# Minibinder variants against dethiobiotin synthetase BioD

The target is the ATP-dependent dethiobiotin synthetase BioD of Rhodopseudomonas palustris, an enzyme of biotin synthesis.

Target sequence: MTKPIVVTGTDTGIGKTVFAAALAGALDAFYWKPVQAGIEDETDRQAVLRLSGLPDARLLPEAYRLNTPASPHLAAEIDGVTIDAEALALPEIDGPLVVEGAGGLLVPLTRAITYIDIFARWRAPVVLCARTTLGTINHTLLSIEALRARAIPLLGVAFIGDENVESERVIVQIGRVPRLGRLPRLVEVTADALRAAFAQNFNTDDFLKDPAS

Starting minibinder, 63 residues: MKLSDMTPEEKEKNAYEWAEEFLKEQGIKGNKIFMGKPNGEYTPPMKAWLMDLWEKAMEEAEQ

Structure prediction before any mutation:
């Protein structure tokens, strides 16, 4: 039975892929990036292969591989590809599945559908990744409101970056959301360092909870 | 038979025969977008993924 965990974030470029690699490795999970925009450089699936310690067979193929590193809707238009967002379904696998989104929650997949619409249809538990730098309180609280407005299960917030006690505390207090942990900035991002940092800063049980319990 | 001796058509046939057991062993079932087998074929992304894994498995077996 598939146990999905959606890793999404407040914005692009905040470290979602590094966090997803750490989580997938720690859970011995399958990993899936449904829509990859930009394939000339290392893809997110390739980064997870390098950083998670998982074998190739755990890293499921993308549903869409788009050439241009742009918002998915634009990359698809440039490629002449139609993303069939209503048919985009979770793979059926045994055990945990880490699903990595793209950009922020409201990133468009088509001119009518944003990624959050897909998360809402799946009703899959979400981990919201948030940076710790200035501006994160506003963006994280907005993201929490968007998830709750659509009744999407929210496991909690995973912070990525250097410690910021006040911002982290305020987000937890105002957002009324669990703090799952913080992935610190690593001097060198290697599989071993990432595994150790994740183990020191997160409890894997927090990611396997039933949303109804 | 060695991997280097196979035609592209022979590789694909061998990979598909291998894939049924491989997917069961991994605990992978599928969906229409990800794994779809309309008319008995995998989607293009799934096919490429299986071909890559199959080739790696055959190369290991030859060593």
């Amino acid at each position: 039975m598939t146990k999905p965990i959606v890793v999404t974030g407040t914005d692009t470029g905040i470290g979602k892929t590094v966090f997803a690699a750490a989580l997938a490795g720690a859970l011995d999970a399958f990993y899936w990036k449904p829509v990859q925009a930009g394939i000339e450089d290392e893809t997110d699936r390739q980064a997870v292969l390098r950083l998670s310690g998982l074998p190739d067979a755990r890293l499921l193929p993308e549903a869409y591989r788009l050439n241009t590193p742009a918002s998915p809707h634009l990359a698809a238009e440039i490629d002449g590809v139609t993303i069939d967002a209503e048919a985009l379904a979770l793979p059926e696998i045994d055990g945990p599945l880490v699903v990595e989104g793209a950009g922020g929650l409201l990133v468009p997949l088509t001119r009518a559908i944003t990624y959050i619409d897909i998360f809402a249809r799946w009703r899959a538990p979400v981990v919201l990744c948030a940076r710790t730098t200035l501006g994160t309180i506003n963006h994280t609280l907005l993201s929490i409101e968007a998830l709750r407005a659509r009744a999407i299960p929210l496991l909690g917030v995973a912070f990525i970056g250097d410690e910021n006690v006040e911002s982290e505390r305020v987000i937890v207090q105002i957002g009324r959301v669990p703090r799952l942990g913080r992935l610190p900035r690593l001097v060198e991002v290697t599989a071993d360092a990432l595994r150790a940092a994740f183990a020191q800063n997160f409890n894997t049980d927090d990611f396997l909870k039933d949303p109804a319990s | 038979m060695k991997l280097s001796d196979m035609t592209p058509e022979e590789k694909e046939k061998n990979a598909y025969e291998w894939a049924e057991e491989f997917l069961k062993e991994q605990g992978i079932k599928g969906n229409k977008i990800f794994m779809g087998k309309p008319n008995g074929e995998y989607t293009p992304p799934m096919k490429a993924w299986l071909m890559d894994l199959w080739e790696k498995a055959m190369e290991e077996a030859e060593q």

The site centres on target residues Asp56 to Arg65 and Glu86 to Asp94, with Phe30 and Trp32, and mixes nonpolar patches, acidic side chains and accessible loop backbone. The binder meets it with two helices and their connecting loop. Nothing here is measured: all structures and binding outcomes are model predictions. Each trial mutates the current lead, initially the starting binder.

## Trial 1: Thr27

Threonine in place of Gly27 yields a binder predicted to grip far less firmly than the current lead. Gly27 makes a backbone hydrogen bond with target Asp94, whereas the variant cannot be placed reliably. The loop may need a conformation that a branched residue resists.

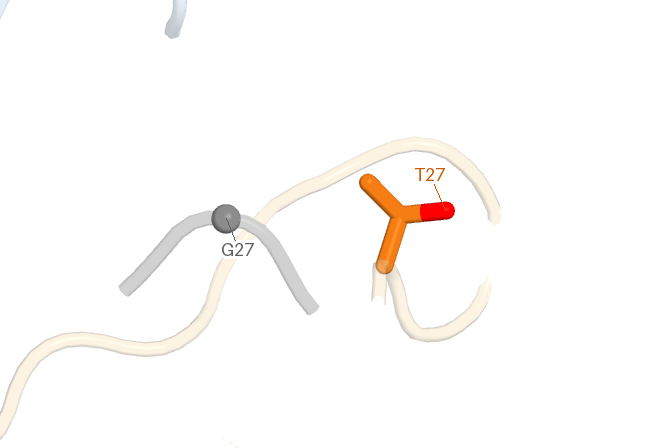
Threonine (orange) in place of Gly27 (gray), with the old binder overlaid on the new pose and no target residue (otherwise blue) near enough to draw. These views use one predicted model apiece and draw its polar contacts as dashes; a bond that most other predictions lack is treated as absent in the text.

## Trial 2: Pro33, Gly34, Leu45

With proline in place of Ile33, glycine in place of Phe34 and leucine in place of Pro45, binding is likely to be comparable. Position 34 gives up packing on target Leu60, Pro61 and Pro91, while Leu45 reaches target Glu62, Tyr64 and Arg65. Loss and gain may cancel.

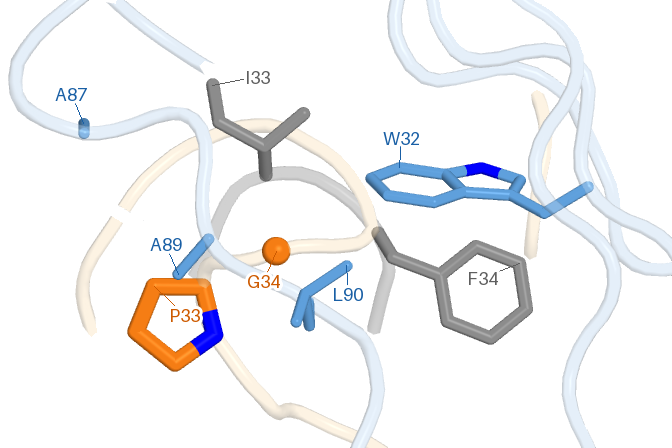
Gly34 and Pro33, old binder overlaid, with target Trp32, Ala87, Ala89 and Leu90.

## Trial 3: Ile22, Leu31, Met33

After isoleucine is put in place of Phe22, leucine in place of Asn31 and methionine in place of Ile33, predicted affinity is far lower. Leucine cannot reproduce Asn31's hydrogen bonds to the backbone of target Ala89 and Leu90, but the new pose is uncertain and no mutation is isolated.

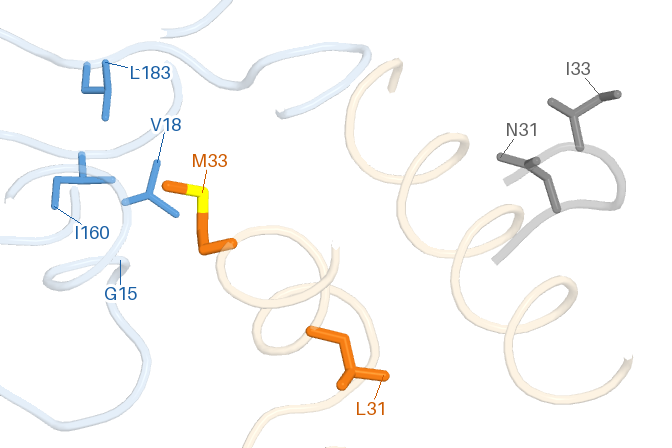
Met33 and Leu31, old binder overlaid, with target Gly15, Val18, Ile160 and Leu183.

## Trial 4: Phe27, Phe28, Ile53, Arg56

This trial puts phenylalanine in place of both Gly27 and Ile28, isoleucine in place of Leu53 and arginine in place of Lys56. The prediction: sharply reduced binding. No dependable pose emerges. Losing Gly27 may suffice, though a ring could also crowd Ile28's seat on target Phe30 and Ile93.

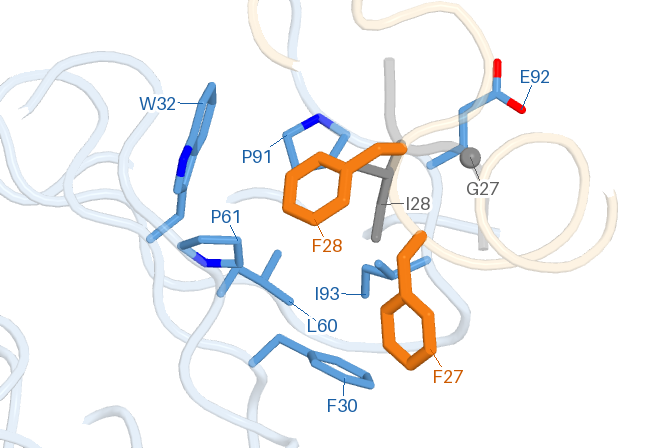
Phe27 and Phe28, old binder overlaid, with target Phe30, Trp32, Glu92 and Ile93.

## Trial 5: Phe42

Phenylalanine in place of Tyr42 gives a binder expected to hold less firmly. Neither residue touches the target consistently, so direct contacts do not explain the result.

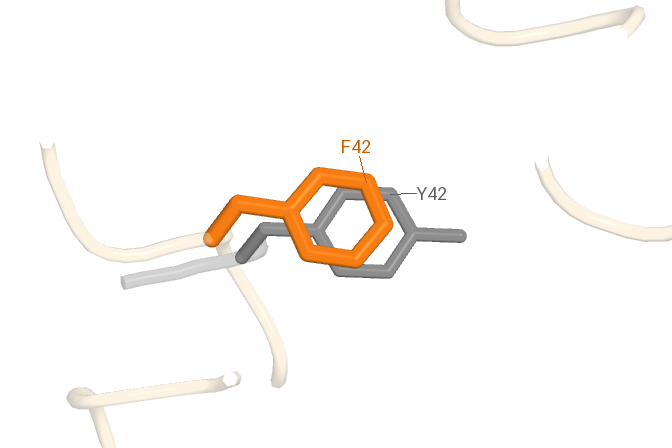
Phenylalanine in place of Tyr42, with no target residue near enough to draw.

## Trial 6: Lys31, Pro33, Ser34

With lysine in place of Asn31, proline in place of Ile33 and serine in place of Phe34, binding is likely to be poorer. All three positions disengage, the pose shifts, and binder Met35 settles on target Trp32, Leu60 and Pro61, perhaps an inadequate substitute for the ring.

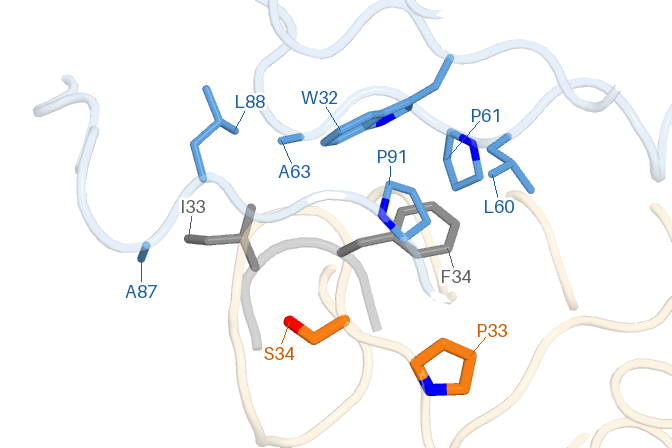
Ser34 and Pro33 with target Trp32, Leu60, Pro61 and Ala87.

## Trial 7: Thr31, Pro34, Pro52

After threonine is put in place of Asn31 and proline in place of both Phe34 and Asp52, computed affinity is lower. Position 31 loses its hydrogen bonds, and Pro34 meets target Trp32 and Pro61 but misses Leu60 and Pro91. Pro52 may distort the second helix, since neighbouring Leu53 leaves target Asp56.

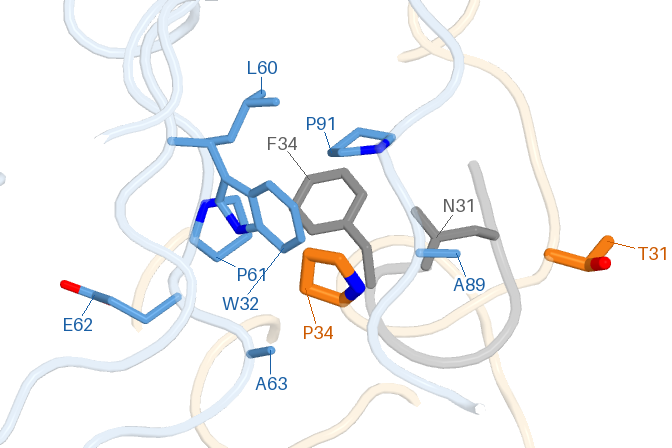
Pro34 and Thr31 with target Trp32, Pro61, Ala89 and Pro91.

## Trial 8: Pro33

Here proline stands in place of Ile33 alone. The prediction: essentially unchanged binding. Position 33 keeps target Ala87 and loses Leu88, and binder Gly30 loses its backbone bond to target Glu92. Neither lost contact appears essential.

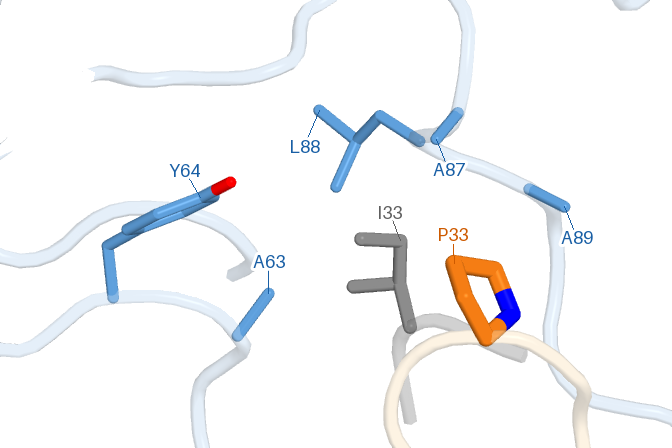
Proline in place of Ile33, with target Ala87, Leu88 and Ala89.

## Trial 9: Glu33

Glutamate in place of Ile33 yields a binder predicted to grip slightly more firmly, and it becomes the current lead. Glu33 retains only the contact with target Ala87. The gain may be indirect, as binder Asn31 now rests against target Glu92 and binder Trp49 against target Leu59.

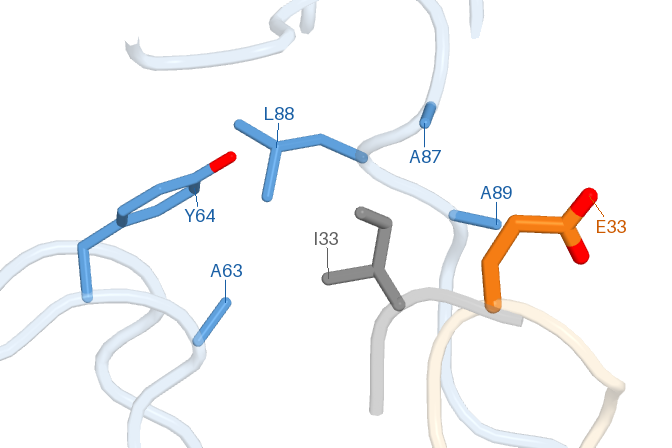
Glutamate in place of Ile33, with target Ala87, Leu88 and Ala89.

## Trial 10: Ser34

With serine in place of Phe34, binding is likely to be poorer. Ser34 keeps target Trp32 and gains hydrogen bonds to the backbone of target Ala87 and Ala89, but gives up target Leu60, Pro61 and Pro91. Polar bonds apparently do not repay the lost nonpolar burial.

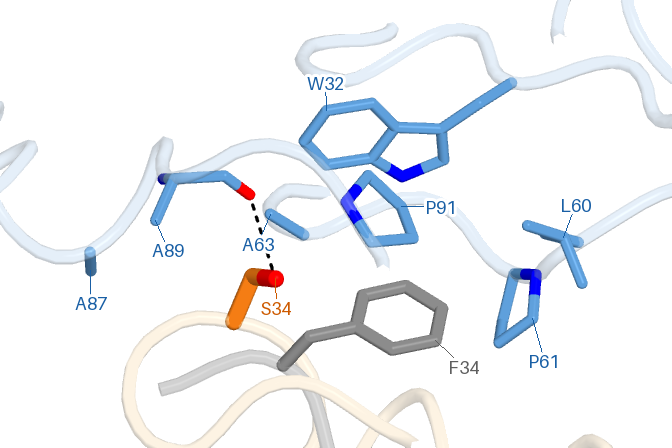
Serine in place of Phe34, with target Trp32, Leu60, Pro61, Ala87 and Ala89.

## Trial 11: Asn53

After asparagine is put in place of Leu53, modelled affinity is lower. Leucine lies against target Asp56, whereas asparagine only grazes it, and binder Asp52 now sits near that same acid. Weaker packing and charge repulsion may both contribute.

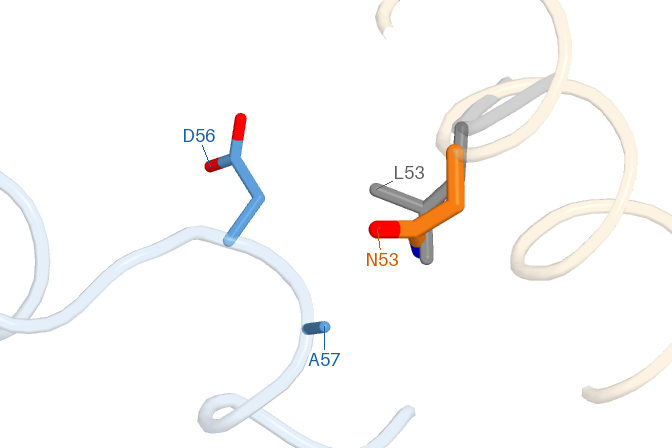
Asparagine in place of Leu53, with target Asp56 and Ala57.

## Trial 12: Asn26, Ser31, Phe54

This trial puts asparagine in place of Gln26, serine in place of Asn31 and phenylalanine in place of Trp54. The prediction: greatly reduced binding. The shorter Asn26 scarcely reaches target Ala57, and Ser31 loses the hydrogen bond to target Leu90. Trp54 has no lasting target contact but might support the fold, so the cause is unresolved.

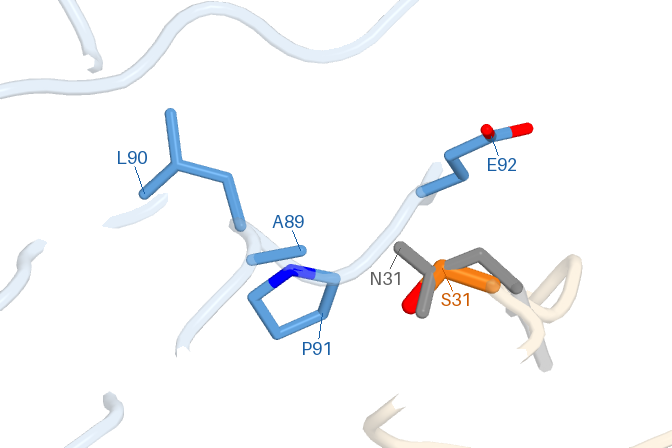
Serine in place of Asn31, with target Ala89 to Glu92.

## Trial 13: Lys31, Pro33, Leu45

Lysine in place of Asn31, proline in place of Glu33 and leucine in place of Pro45 yield a slightly firmer predicted grip, and all three enter the current lead. Lys31 disengages, while Pro33 moves onto target Trp32 and Pro91. Where Pro45 only brushes the surface, Leu45 covers target Glu62, Tyr64 and Arg65, plausibly through its longer reach.

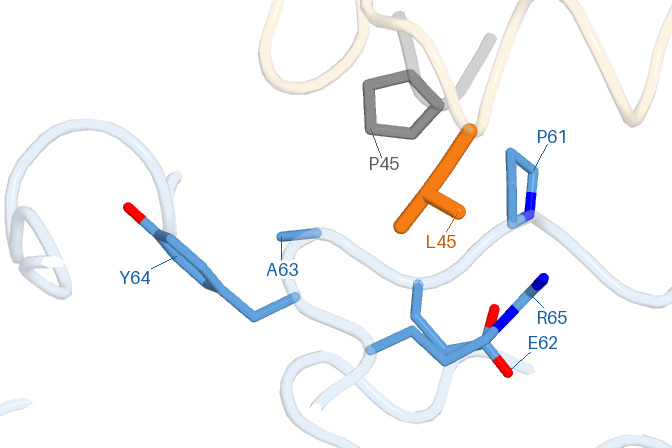
Leucine in place of Pro45, with target Pro61 to Arg65.

## Trial 14: Ser7, Leu30, Pro45

With serine in place of Thr7, leucine in place of Gly30 and proline in place of Leu45, binding is likely to be poorer. Position 7 makes no steady contact, and Pro45 loses target Tyr64. The loop loses backbone bonds to target Glu92 and Asp94 and Lys29's salt bridge to the latter, possibly because Leu30 reshapes it.

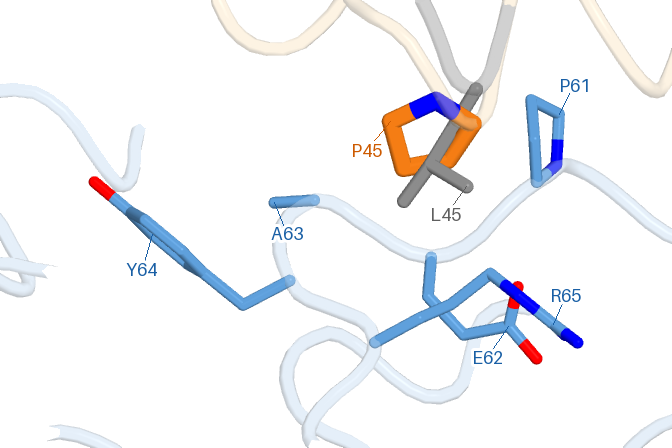
Proline in place of Leu45, with target Pro61 to Arg65.

## Trial 15: Tyr22, Ser32, Lys41

After tyrosine is put in place of Phe22, serine in place of Lys32 and lysine in place of Glu41, predicted affinity is lower. Position 32 moves from target Ala89 to Glu92, Lys29's salt bridge breaks, and Pro33 leaves target Trp32 and Pro91. Positions 22 and 41 make little or no contact either way.

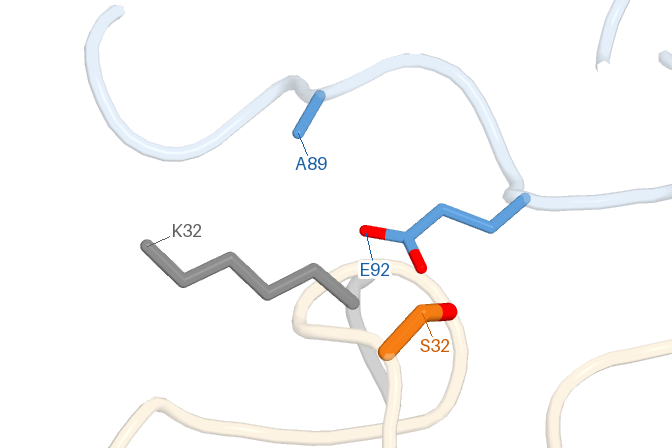
Serine in place of Lys32, with target Ala89 and Glu92.

## Trial 16: Leu30, Leu32, Lys59

Here leucine stands in place of both Gly30 and Lys32, and lysine in place of Glu59. The prediction: reduced binding. Leu32 adds contact with target Pro91, and position 59 stays unengaged. As in trial 14, position 30 loses target Glu92 and Lys29 its salt bridge, again suggesting a preference for glycine.

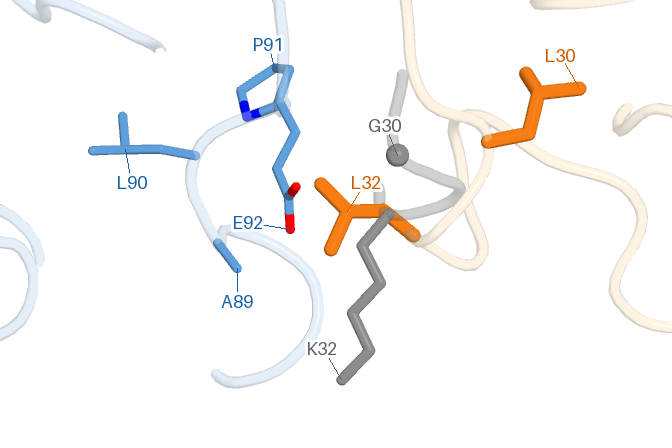
Leu32 and Leu30 with target Ala89 to Glu92.

## Trial 17: Tyr22, Ser32, Leu36, Phe46

Tyrosine in place of Phe22, serine in place of Lys32, leucine in place of Gly36 and phenylalanine in place of Met46 yield a firmer predicted grip, and all are kept. Ser32 trades packing on target Ala89 for a hydrogen bond to the backbone of target Glu92, and Phe34 regains target Trp32. Phe46, like methionine, rests on target Pro61, while Leu36 makes no steady contact.

Trial 15 shares Tyr22 and Ser32, so the difference lies with Leu36, Phe46 or retaining Glu41. Aromatic rings often pack well on proline, but no variant isolates that effect.

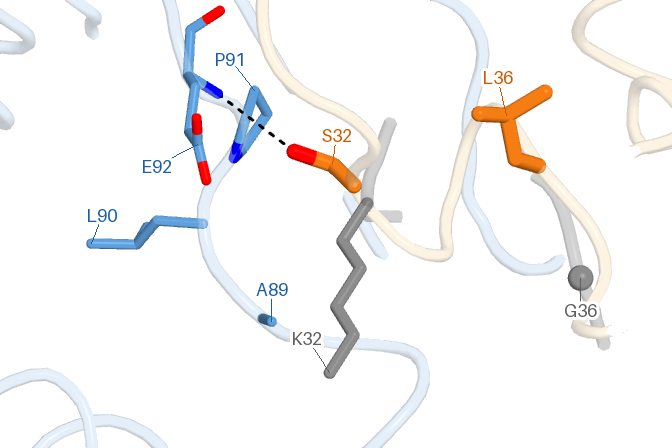
Ser32 and Leu36 with target Ala89 to Glu92.

## What this target wants

The trial 17 design is the best overall, with far better predicted binding than the start. It carries Tyr22, Lys31, Ser32, Pro33, Leu36, Leu45 and Phe46.

Final sequence: MKLSDMTPEEKEKNAYEWAEEYLKEQGIKGKSPFMLKPNGEYTPLFKAWLMDLWEKAMEEAEQ

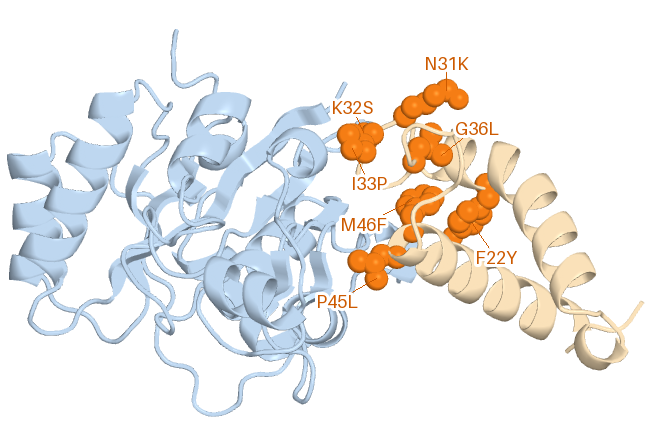
The final complex, target pale blue and binder pale orange, with side chains that differ from the start as orange spheres.

The predictions favor a binder loop that pairs backbones with target Glu92 and Asp94, keeping glycine at 27 and probably at 30. In the final model, nonpolar Ile28 covers target Phe30 and Ile93, and positive Lys29 pairs with target Asp94. Position 34 prefers a large nonpolar ring against target Trp32, Leu60, Pro61 and Pro91, whereas position 33 accepts isoleucine, proline or glutamate.

On the second helix, the favored face is hydrophobic: Leu45 over target Tyr64, Phe46 and Trp49 on target Pro61, and Leu53 against target Asp56, which also forms a salt bridge with binder Lys56. Of these, only Leu53 is tested alone. The predictions argue against replacing Gly27 or Gly30, putting small polar residues at 34 or 53, and removing the hydroxyl of binder Tyr42.